# Shaping a minibinder against a PqqD family protein

The target, a PqqD family protein from Sphingomonas (possibly one domain of it): MTYLSKMADRLTEAEIDDEIVVMRTDTGEFYSLTGTAAAIWRLIDGTRDRAAVTCALSDEFNGQKASISREVNEFVSELEELGLITHS

The starting design, a 91-residue minibinder: SSDKKILFPVNSKKNNGIVRVIIGGEEKEYDLSKYTEEELKERLKRLIEKYKNNPELKELLEFMLEFIEKGEYSKEEMLENLIFIEEILEQ

Co-folded model of the target and the binder:
């Protein structure tokens, strides 16, 4: 069991209206997160694994849990590949 | 809505001097030869001043300026990233 954490010492972020802009401070690469991606990002705070993120998102968006779980897993994998999150 | 997106500027490191940026789902092209590094740096400094009362955004823009001042962005990257940020701020 592993909790998801942001790579906070290697990124900076700002919320602009309904978007979250993230910059990796080591590479200078920028990302914009909206909608469901922003919601998932806000839930990654060092206290939740993938299942906990799915549960929290299911409560918030009143959607099918299996569909939400698939979306969470895909997006978390993308964040891992981009070096924006880690496991703790 | 399953509208999760990670938005990247389309980075074309071509010797033809064209930078491509995706804005609102549309790709726009910019002629790199029409910009100088000094102009791009000054535009960023103006954004930092304009948004100085938003501490998170100011900090992010200051990291961007730091990359420019350390020479860690090419001119292409300066233009690409500045247009990307300006577009988000102008919506």
């Amino acid at each position: 069991m592993t909790y998801l954490s942001k790579m906070a010492d290697r990124l900076t972020e700002a919320e602009i209206d309904d978007e979250i802009v993230v910059m990796r401070t080591d590479t200078g690469e920028f990302y914009s997160l909206t909608g469901t991606a922003a919601a998932i990002w806000r839930l990654i705070d060092g206290t939740r694994d993938r299942a906990a993120v799915t549960c929290a998102l299911s409560d918030e968006f009143n959607g099918q849990k299996a569909s939400i779980s698939r979306e969470v897993n895909e997006f978390v994998s993308e964040l891992e590949e981009l070096g924006l999150i880690t496991h703790s | 809505s399953s509208d999760k997106k990670i938005l990247f500027p389309v980075n074309s490191k071509k010797n033809n001097g064209i930078v491509r940026v995706i804005i609102g789902g549309e790709e726009k092209e910019y002629d790199l030869s029409k910009y100088t590094e000094e102009e791009l740096k000054e535009r960023l400094k103006r954004l930092i001043e304009k948004y100085k009362n938003n501490p998170e955004l100011k900090e992010l823009l200051e990291f961007m300026l730091e990359f420019i001042e350390k020479g860690e962005y090419s001119k292409e990257e300066m233009l690409e990233n500045l247009i990307f940020i300006e577009e988000i701020l102008e919506q």

The site centres on the target's strands, where I16, V21, M23, F30 and Y31 offer nonpolar surface beside the acidic E19. A neighbouring helix adds F75, L82 and several glutamates. The binder meets this surface mainly with its N-terminal loop and helices 2 and 3.

All structures and binding effects here are computed rather than measured, and may be mistaken. Mutations are always in the binder, and each variant is compared with its parent, the best design so far.

## The N-terminal loop and helix 3

Would you expect I6G/F84Y to help this binder engage the target? Loop residue I6 rests on target Y31, F75 and L82, and F84 in helix 3 on target F30, Y31 and S32. Yes, it is predicted to help, and this variant becomes the parent. Binder G6, F8 and V10 form backbone hydrogen bonds with target T34, S32 and F30, while L7 takes over the patch I6 covered. Y84 hydrogen-bonds to target E19 and S32. The loop appears to shift into strand-like pairing, though either mutation could supply the gain.

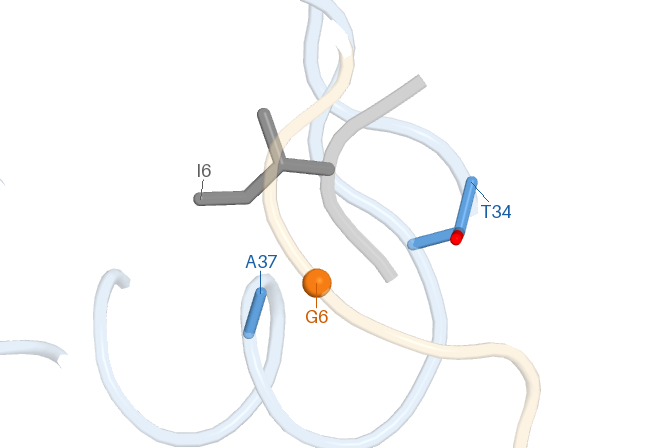
I6G near target T34 and A37, with the old binder laid onto the new pose; close-ups show old side chains gray, new ones orange and target residues blue. These views use one predicted model apiece and draw its polar contacts as dashes; the description keeps to bonds found in a majority of the models.

Is binding preserved in V10I/K75N/I85L? Binder V10 pairs with and lies against target F30, K75 makes no lasting contact, and I85 touches target V21 and F30. Yes, predicted binding is essentially preserved, and the parent stays. I10 keeps the packing without the backbone bond, N75 stays clear of the target, and L85 covers the same residues. Similar nonpolar side chains seem acceptable here.

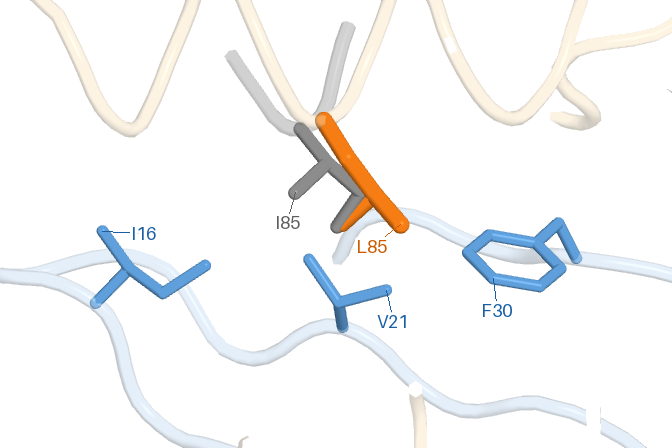
I85L beside target I16, V21 and F30.

Is K4R/L7G/F63Y predicted to be the better binder? K4 grazes target T34 to T36, L7 covers target Y31, F75 and L82, and F63 in helix 2 lies on target T12, M23 and T25. No, it is predicted comparable and is not kept. G7 gives up the leucine's packing, R4 forms a salt bridge with target E78, and Y63 keeps the ring's contacts. The new charge pair may offset the lost packing.

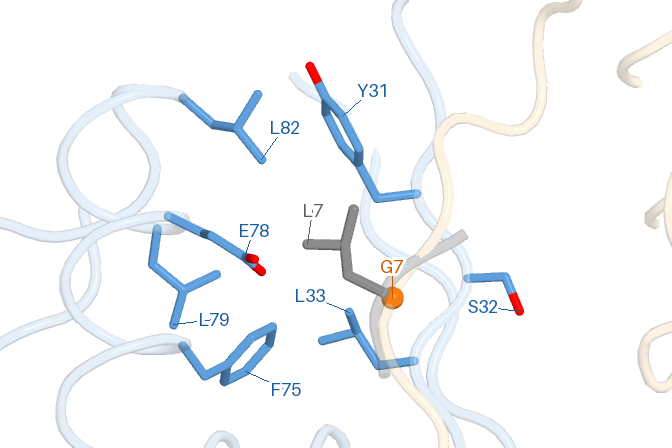
L7G near target Y31, F75 and L82.

## Helices 2 and 3 against the target's strands

Should D3S/L60F/I85M improve engagement? D3 has no steady partner, L60 in helix 2 sits on target T12, E13, V21 and F30, and I85 on target V21 and F30. No, modelled engagement seems unaffected, so the parent stands. S3 remains free and M85 keeps the isoleucine's partners. F60 also reaches target A14, V22 and M23, but binder L57 and F67 lose contacts, so the larger ring may only redistribute the packing.

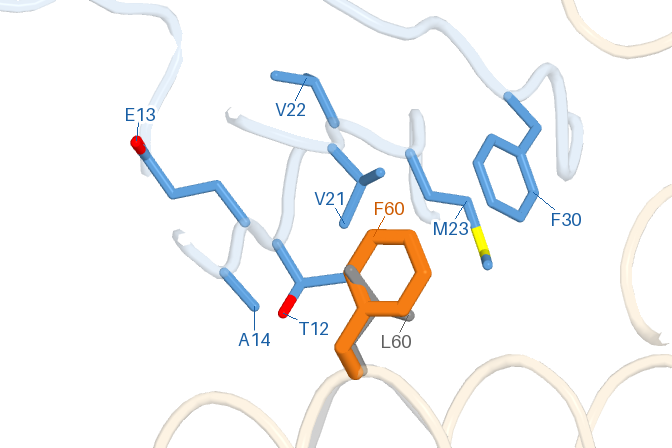
L60F among target T12, A14, V21, M23 and F30.

Does binding hold up in F8Y/E56K/F67H? F8 pairs with and leans on target S32, E56 brushes target T12 to A14, and F67 in helix 2 covers target M23, T25, T27 and G28. No, predicted binding is reduced. Y8 keeps only the backbone bond, K56 touches target A14, and H67 trades packing on target T25 for a bond to its backbone. A smaller, more polar ring may suit this patch less, though the other mutations could contribute.

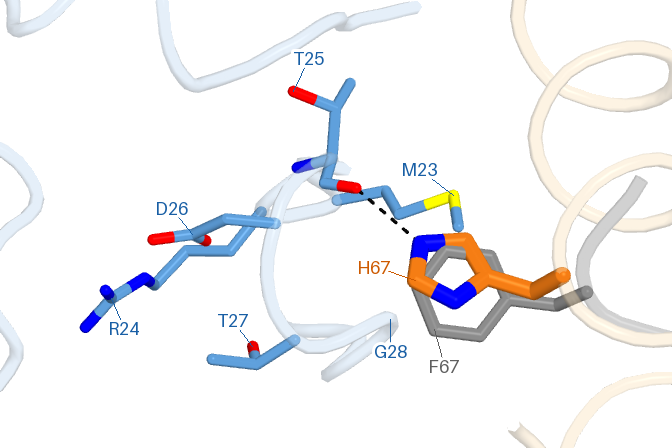
F67H against target M23 to G28.

Is V10S/Y84M/I85K expected to outdo its parent? V10 and I85 both contact target F30, I85 also meets target V21, and Y84 hydrogen-bonds to target E19 and S32. No, it is predicted far worse. No reliable pose emerges, so its contacts are unknown. Methionine lacks the tyrosine's hydroxyl, and serine and a charged lysine are plausibly poor partners for a nonpolar patch.

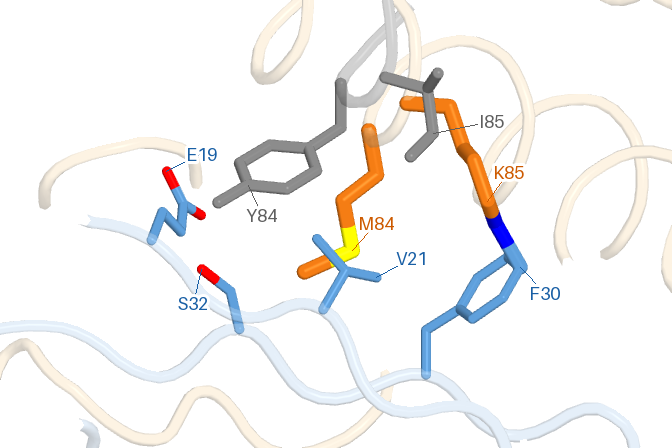
Y84M and I85K, with target E19, V21, F30 and S32.

Would you expect P9R/E59D/F67Y to help? P9 rests on target Y31, E59 skims target T12, and F67 spans target M23, T25, T27 and G28. No, it is predicted to hinder engagement. R9 and D59 keep the old contacts. Y67 hydrogen-bonds to the backbone of target D26, T27 and G28 but stops packing on T25. As with histidine, new polar bonds may not repay lost packing, although neither variant isolates position 67.

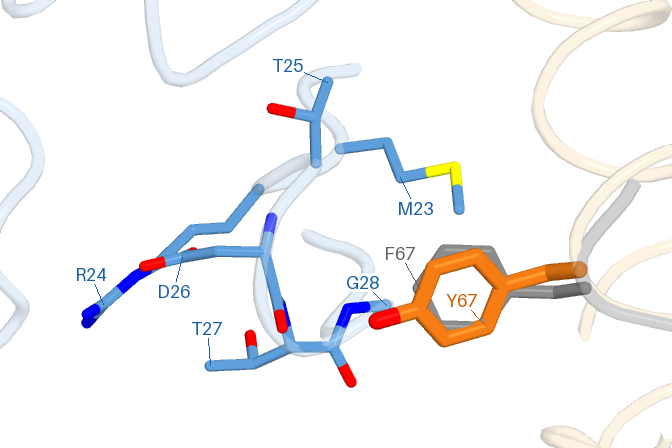
F67Y against target M23 to G28.

Is binding maintained in D3E/N11Y/I88T? D3 is free of the target, N11 hardly meets target F30, and I88 in helix 3 contacts target I16 and E19. No, modelled binding drops. E3 only grazes the target, Y11 finds no steady partner, and T88 retains just target I16. A smaller, polar side chain probably covers this partly nonpolar spot less well.

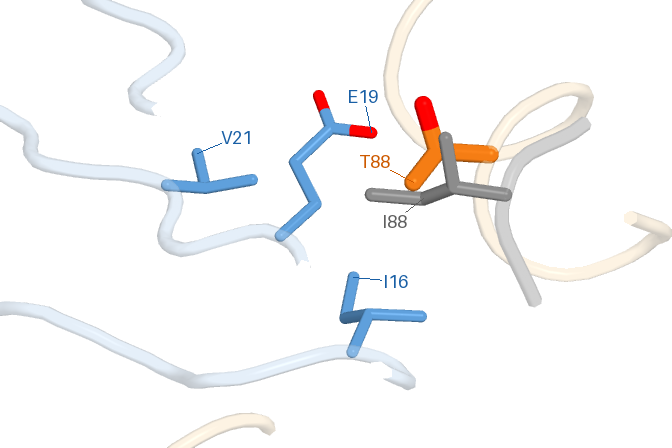
I88T near target I16, E19 and V21.

Is D3L/L60W/Y73Q predicted to be the stronger binder? D3 has no partner, L60 lies on target T12, E13, V21 and F30, and loop residue Y73 touches target G28 and hydrogen-bonds to its backbone. No, it is predicted far worse. L3 reaches target T36, I40 and E71, and W60 spreads widely and bonds to the backbone of target T12. However, Q73 all but leaves target G28, binder M64 loses target F30, and binder F67 loses target M23. Tryptophan may crowd its neighbours, or the lost tyrosine may matter more.

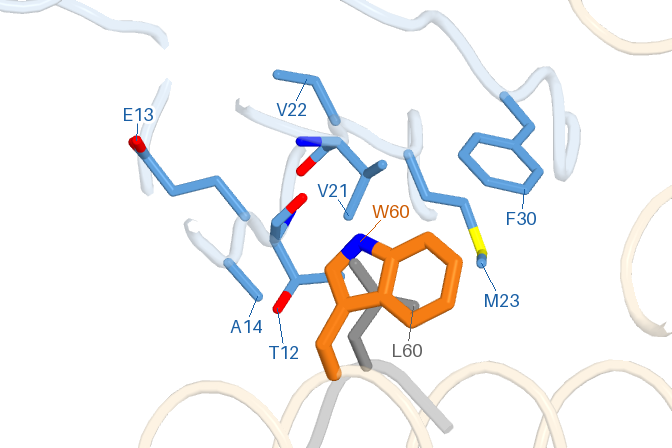
L60W among target T12, A14, V21, M23 and F30.

## Around target F30 and S32

Would F8R/M64F/N81K help the binder engage? F8 pairs with target S32, while M64 in helix 2 and N81 in helix 3 both touch target F30. Yes, the prediction improves, making this the parent. R8 keeps the backbone bond, and F64 and K81 stay on target F30. Binder V10 adds target Y31, and F67 adds target D26. The contacts explain little, but an aromatic partner for target F30 or positive charge near an acidic surface could help.

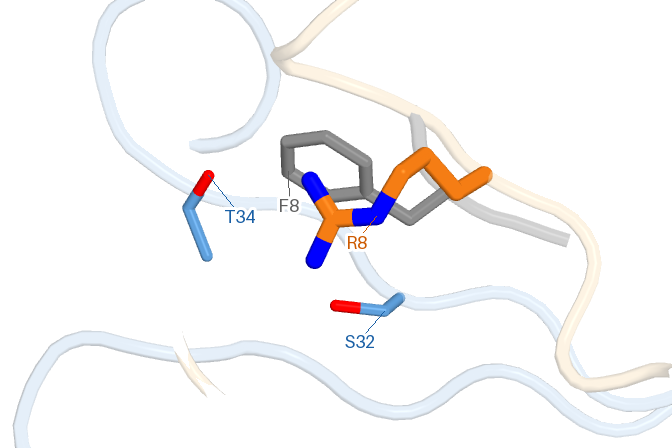
F8R near target S32 and T34.

Is binding preserved in P9R/Y84F/I88V? P9 touches target Y31, Y84 hydrogen-bonds to target E19 and S32, and I88 rests on target I16. Predicted binding is preserved and improved, and these mutations carry forward. R9 stays on target Y31, F84 lies across target F30, Y31 and S32, and V88 meets target E19 and V21. Binder V10 lets go, but R8 gains a salt bridge to target E19 and another bond to S32. Removing the tyrosine hydroxyl may free these partners for the arginine. P9R also appeared in a losing variant, so its own effect is unclear.

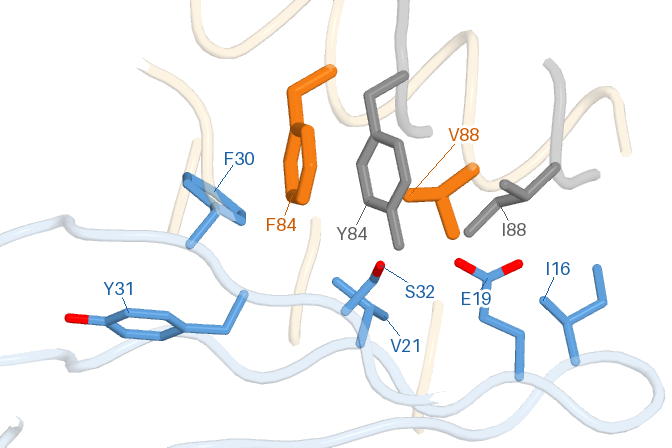
Y84F and I88V with target E19, V21, F30, Y31 and S32.

Is F63Y/F64H/Q91H predicted to bind better? F63 covers target T12, M23 and T25, F64 meets target F30, and terminal Q91 has no lasting contact. No, it is predicted far worse. All three keep their contact patterns, so these do not explain the drop. Since F63Y appeared earlier in a comparable variant, suspicion falls on the polar histidine against target F30.

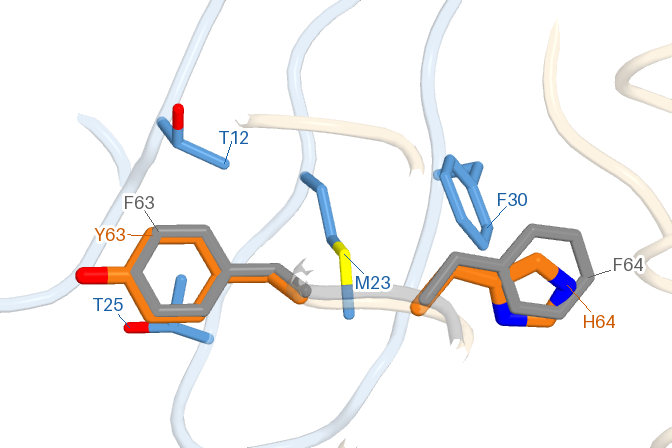
F63Y and F64H with target T12, M23, T25 and F30.

Would you expect R9L/F67E/I85A to aid engagement? R9 leans on target Y31, F67 on target M23 and T25 to G28, and I85 on target F30. No, it is predicted to hinder engagement severely. The complex cannot be modelled with confidence. Glutamate would put negative charge near target D26, and alanine would leave target F30 less covered, both plausible costs.

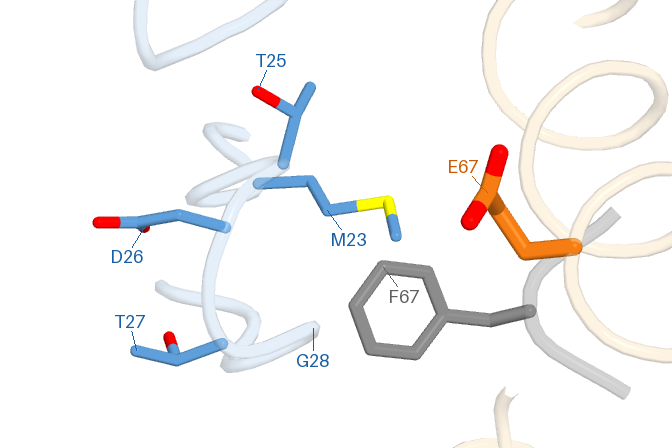
F67E with target M23 and T25 to G28.

Does I85S/L89F retain binding? In helix 3, I85 contacts target F30 and L89 contacts target I16. No, predicted binding falls sharply. F89 keeps target I16 and adds V21, but S85 scarcely reaches target F30. With the lysine and alanine variants, this suggests that position 85 needs a sizeable nonpolar side chain.

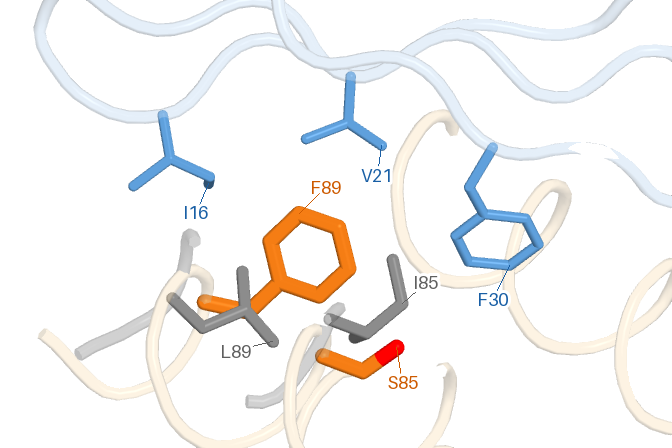
I85S and L89F with target I16, V21 and F30.

## The helices and their flanking loops

Is L60N/F63Y/K81V predicted to be the better binder? L60 sits on target T12, E13, V21 and M23, and F63 on target T12, M23 and T25. K81 touches target F30 and forms a salt bridge with target E29. No, it is predicted far worse. Its pose is too uncertain to read. Asparagine likely suits the nonpolar contact poorly, and valine cannot make the salt bridge.

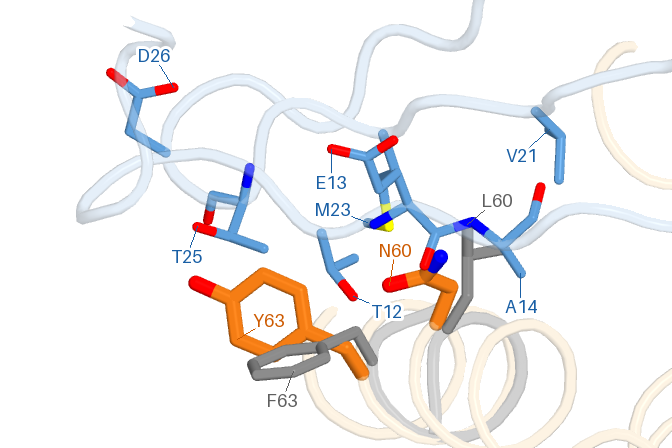
L60N and F63Y near target T12, V21, M23 and T25, with the variant laid onto the earlier design's pose.

Should G6I/R8F, which restores two starting residues, help engagement? G6 hydrogen-bonds to target T34, and R8 bonds to target S32 and pairs its charge with target E19. No, it is expected to hinder engagement greatly. I6 pairs with target S32 instead, and F8 has no steady contact. Binder K5 loses target E74, and L7 loses target F75. The loop apparently slips out of register, suggesting that glycine, arginine or both hold it in place.

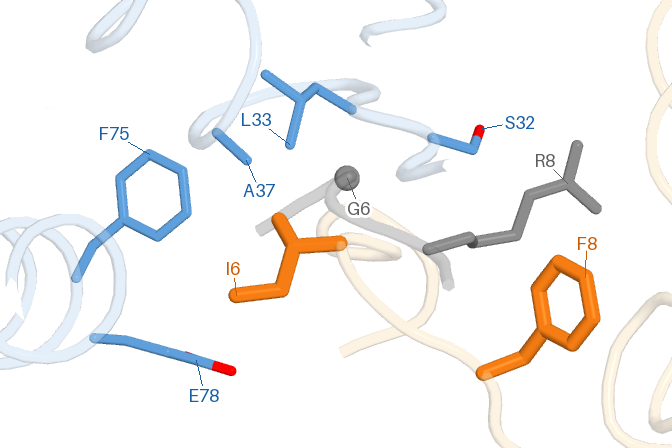
G6I and R8F near target S32, L33, A37, F75 and E78, with the old binder laid onto the new pose.

Is binding preserved in K5E/L89F? K5 pairs with the backbone of target A37 and forms a salt bridge with target E74, while L89 touches target I16. No, predicted binding is reduced. E5 loses both contacts, probably repelled by the target's glutamates, and binder L7 leaves target E78. F89 moves from target I16 to V21 and may share the blame.

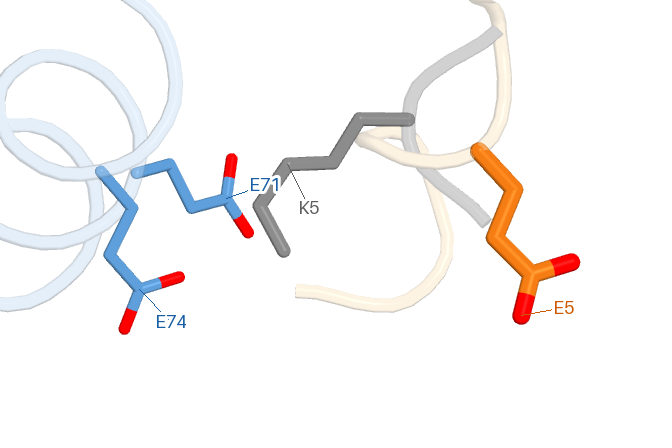
K5E near target E71 and E74.

Is R9L/F63W/Y73F expected to be the better binder? R9 touches target Y31, F63 covers target T12, M23 and T25, and Y73 lies on target G28 and bonds to its backbone. No, it is predicted worse. All three keep their packing, but F73 lacks the hydroxyl for that bond. Binder K81 gains a bond to target G28, while K5 loses its salt bridge and G6 a bond to target T34. These polar losses may explain the decline.

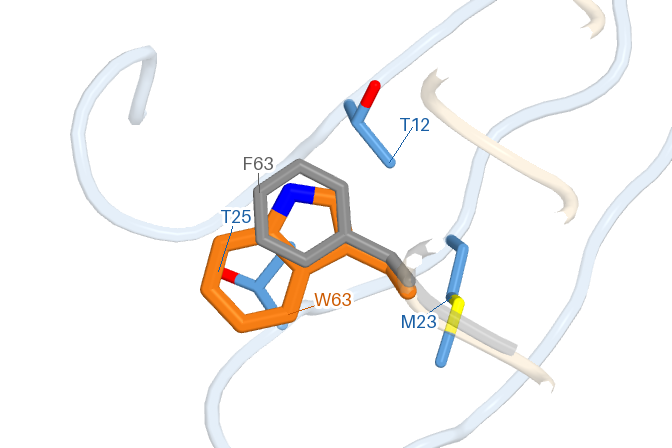
F63W against target T12, M23 and T25.

## What this target wants

The best design carries I6G/F8R/P9R/M64F/N81K/I88V, with position 84 back to phenylalanine. It is predicted to bind far better than the start, with a confidently modelled interface.

Its sequence: SSDKKGLRRVNSKKNNGIVRVIIGGEEKEYDLSKYTEEELKERLKRLIEKYKNNPELKELLEFFLEFIEKGEYSKEEMLEKLIFIEEVLEQ

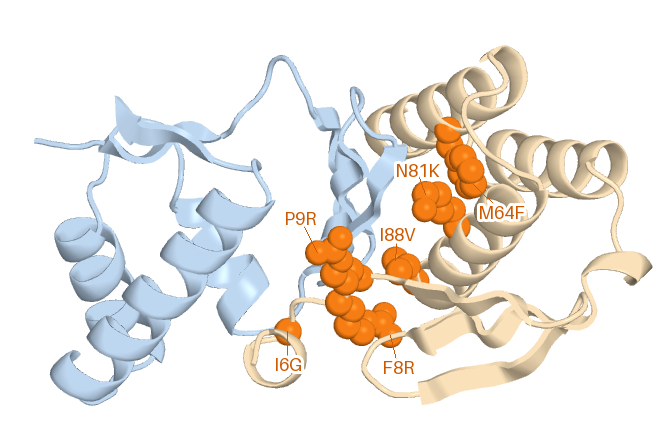
The final complex, with the target pale blue, the binder pale orange and side chains that differ from the start as orange spheres.

The predictions favor a binder loop that pairs with the backbone of target S32, T34 and A37, with glycine at 6 and L7 on target Y31 and F75. They also favor positive side chains facing the target's glutamates: binder K5 toward E74, R8 toward E19 and K81 toward E29.

On the binder's helices, they favor nonpolar coverage: leucine or phenylalanine at 60, phenylalanine at 63, 64, 67 and 84, isoleucine, leucine or methionine at 85, valine or isoleucine at 88, and leucine at 89. Binder Y73 adds a hydrogen bond to target G28.

Because mutations came in groups, single-position lessons remain inferences. The predictions argue against polar or charged residues at 60, 64, 67, 85 and 88, alanine at 85, tryptophan at 60, negative charge at 5, and changes that shift the loop out of register.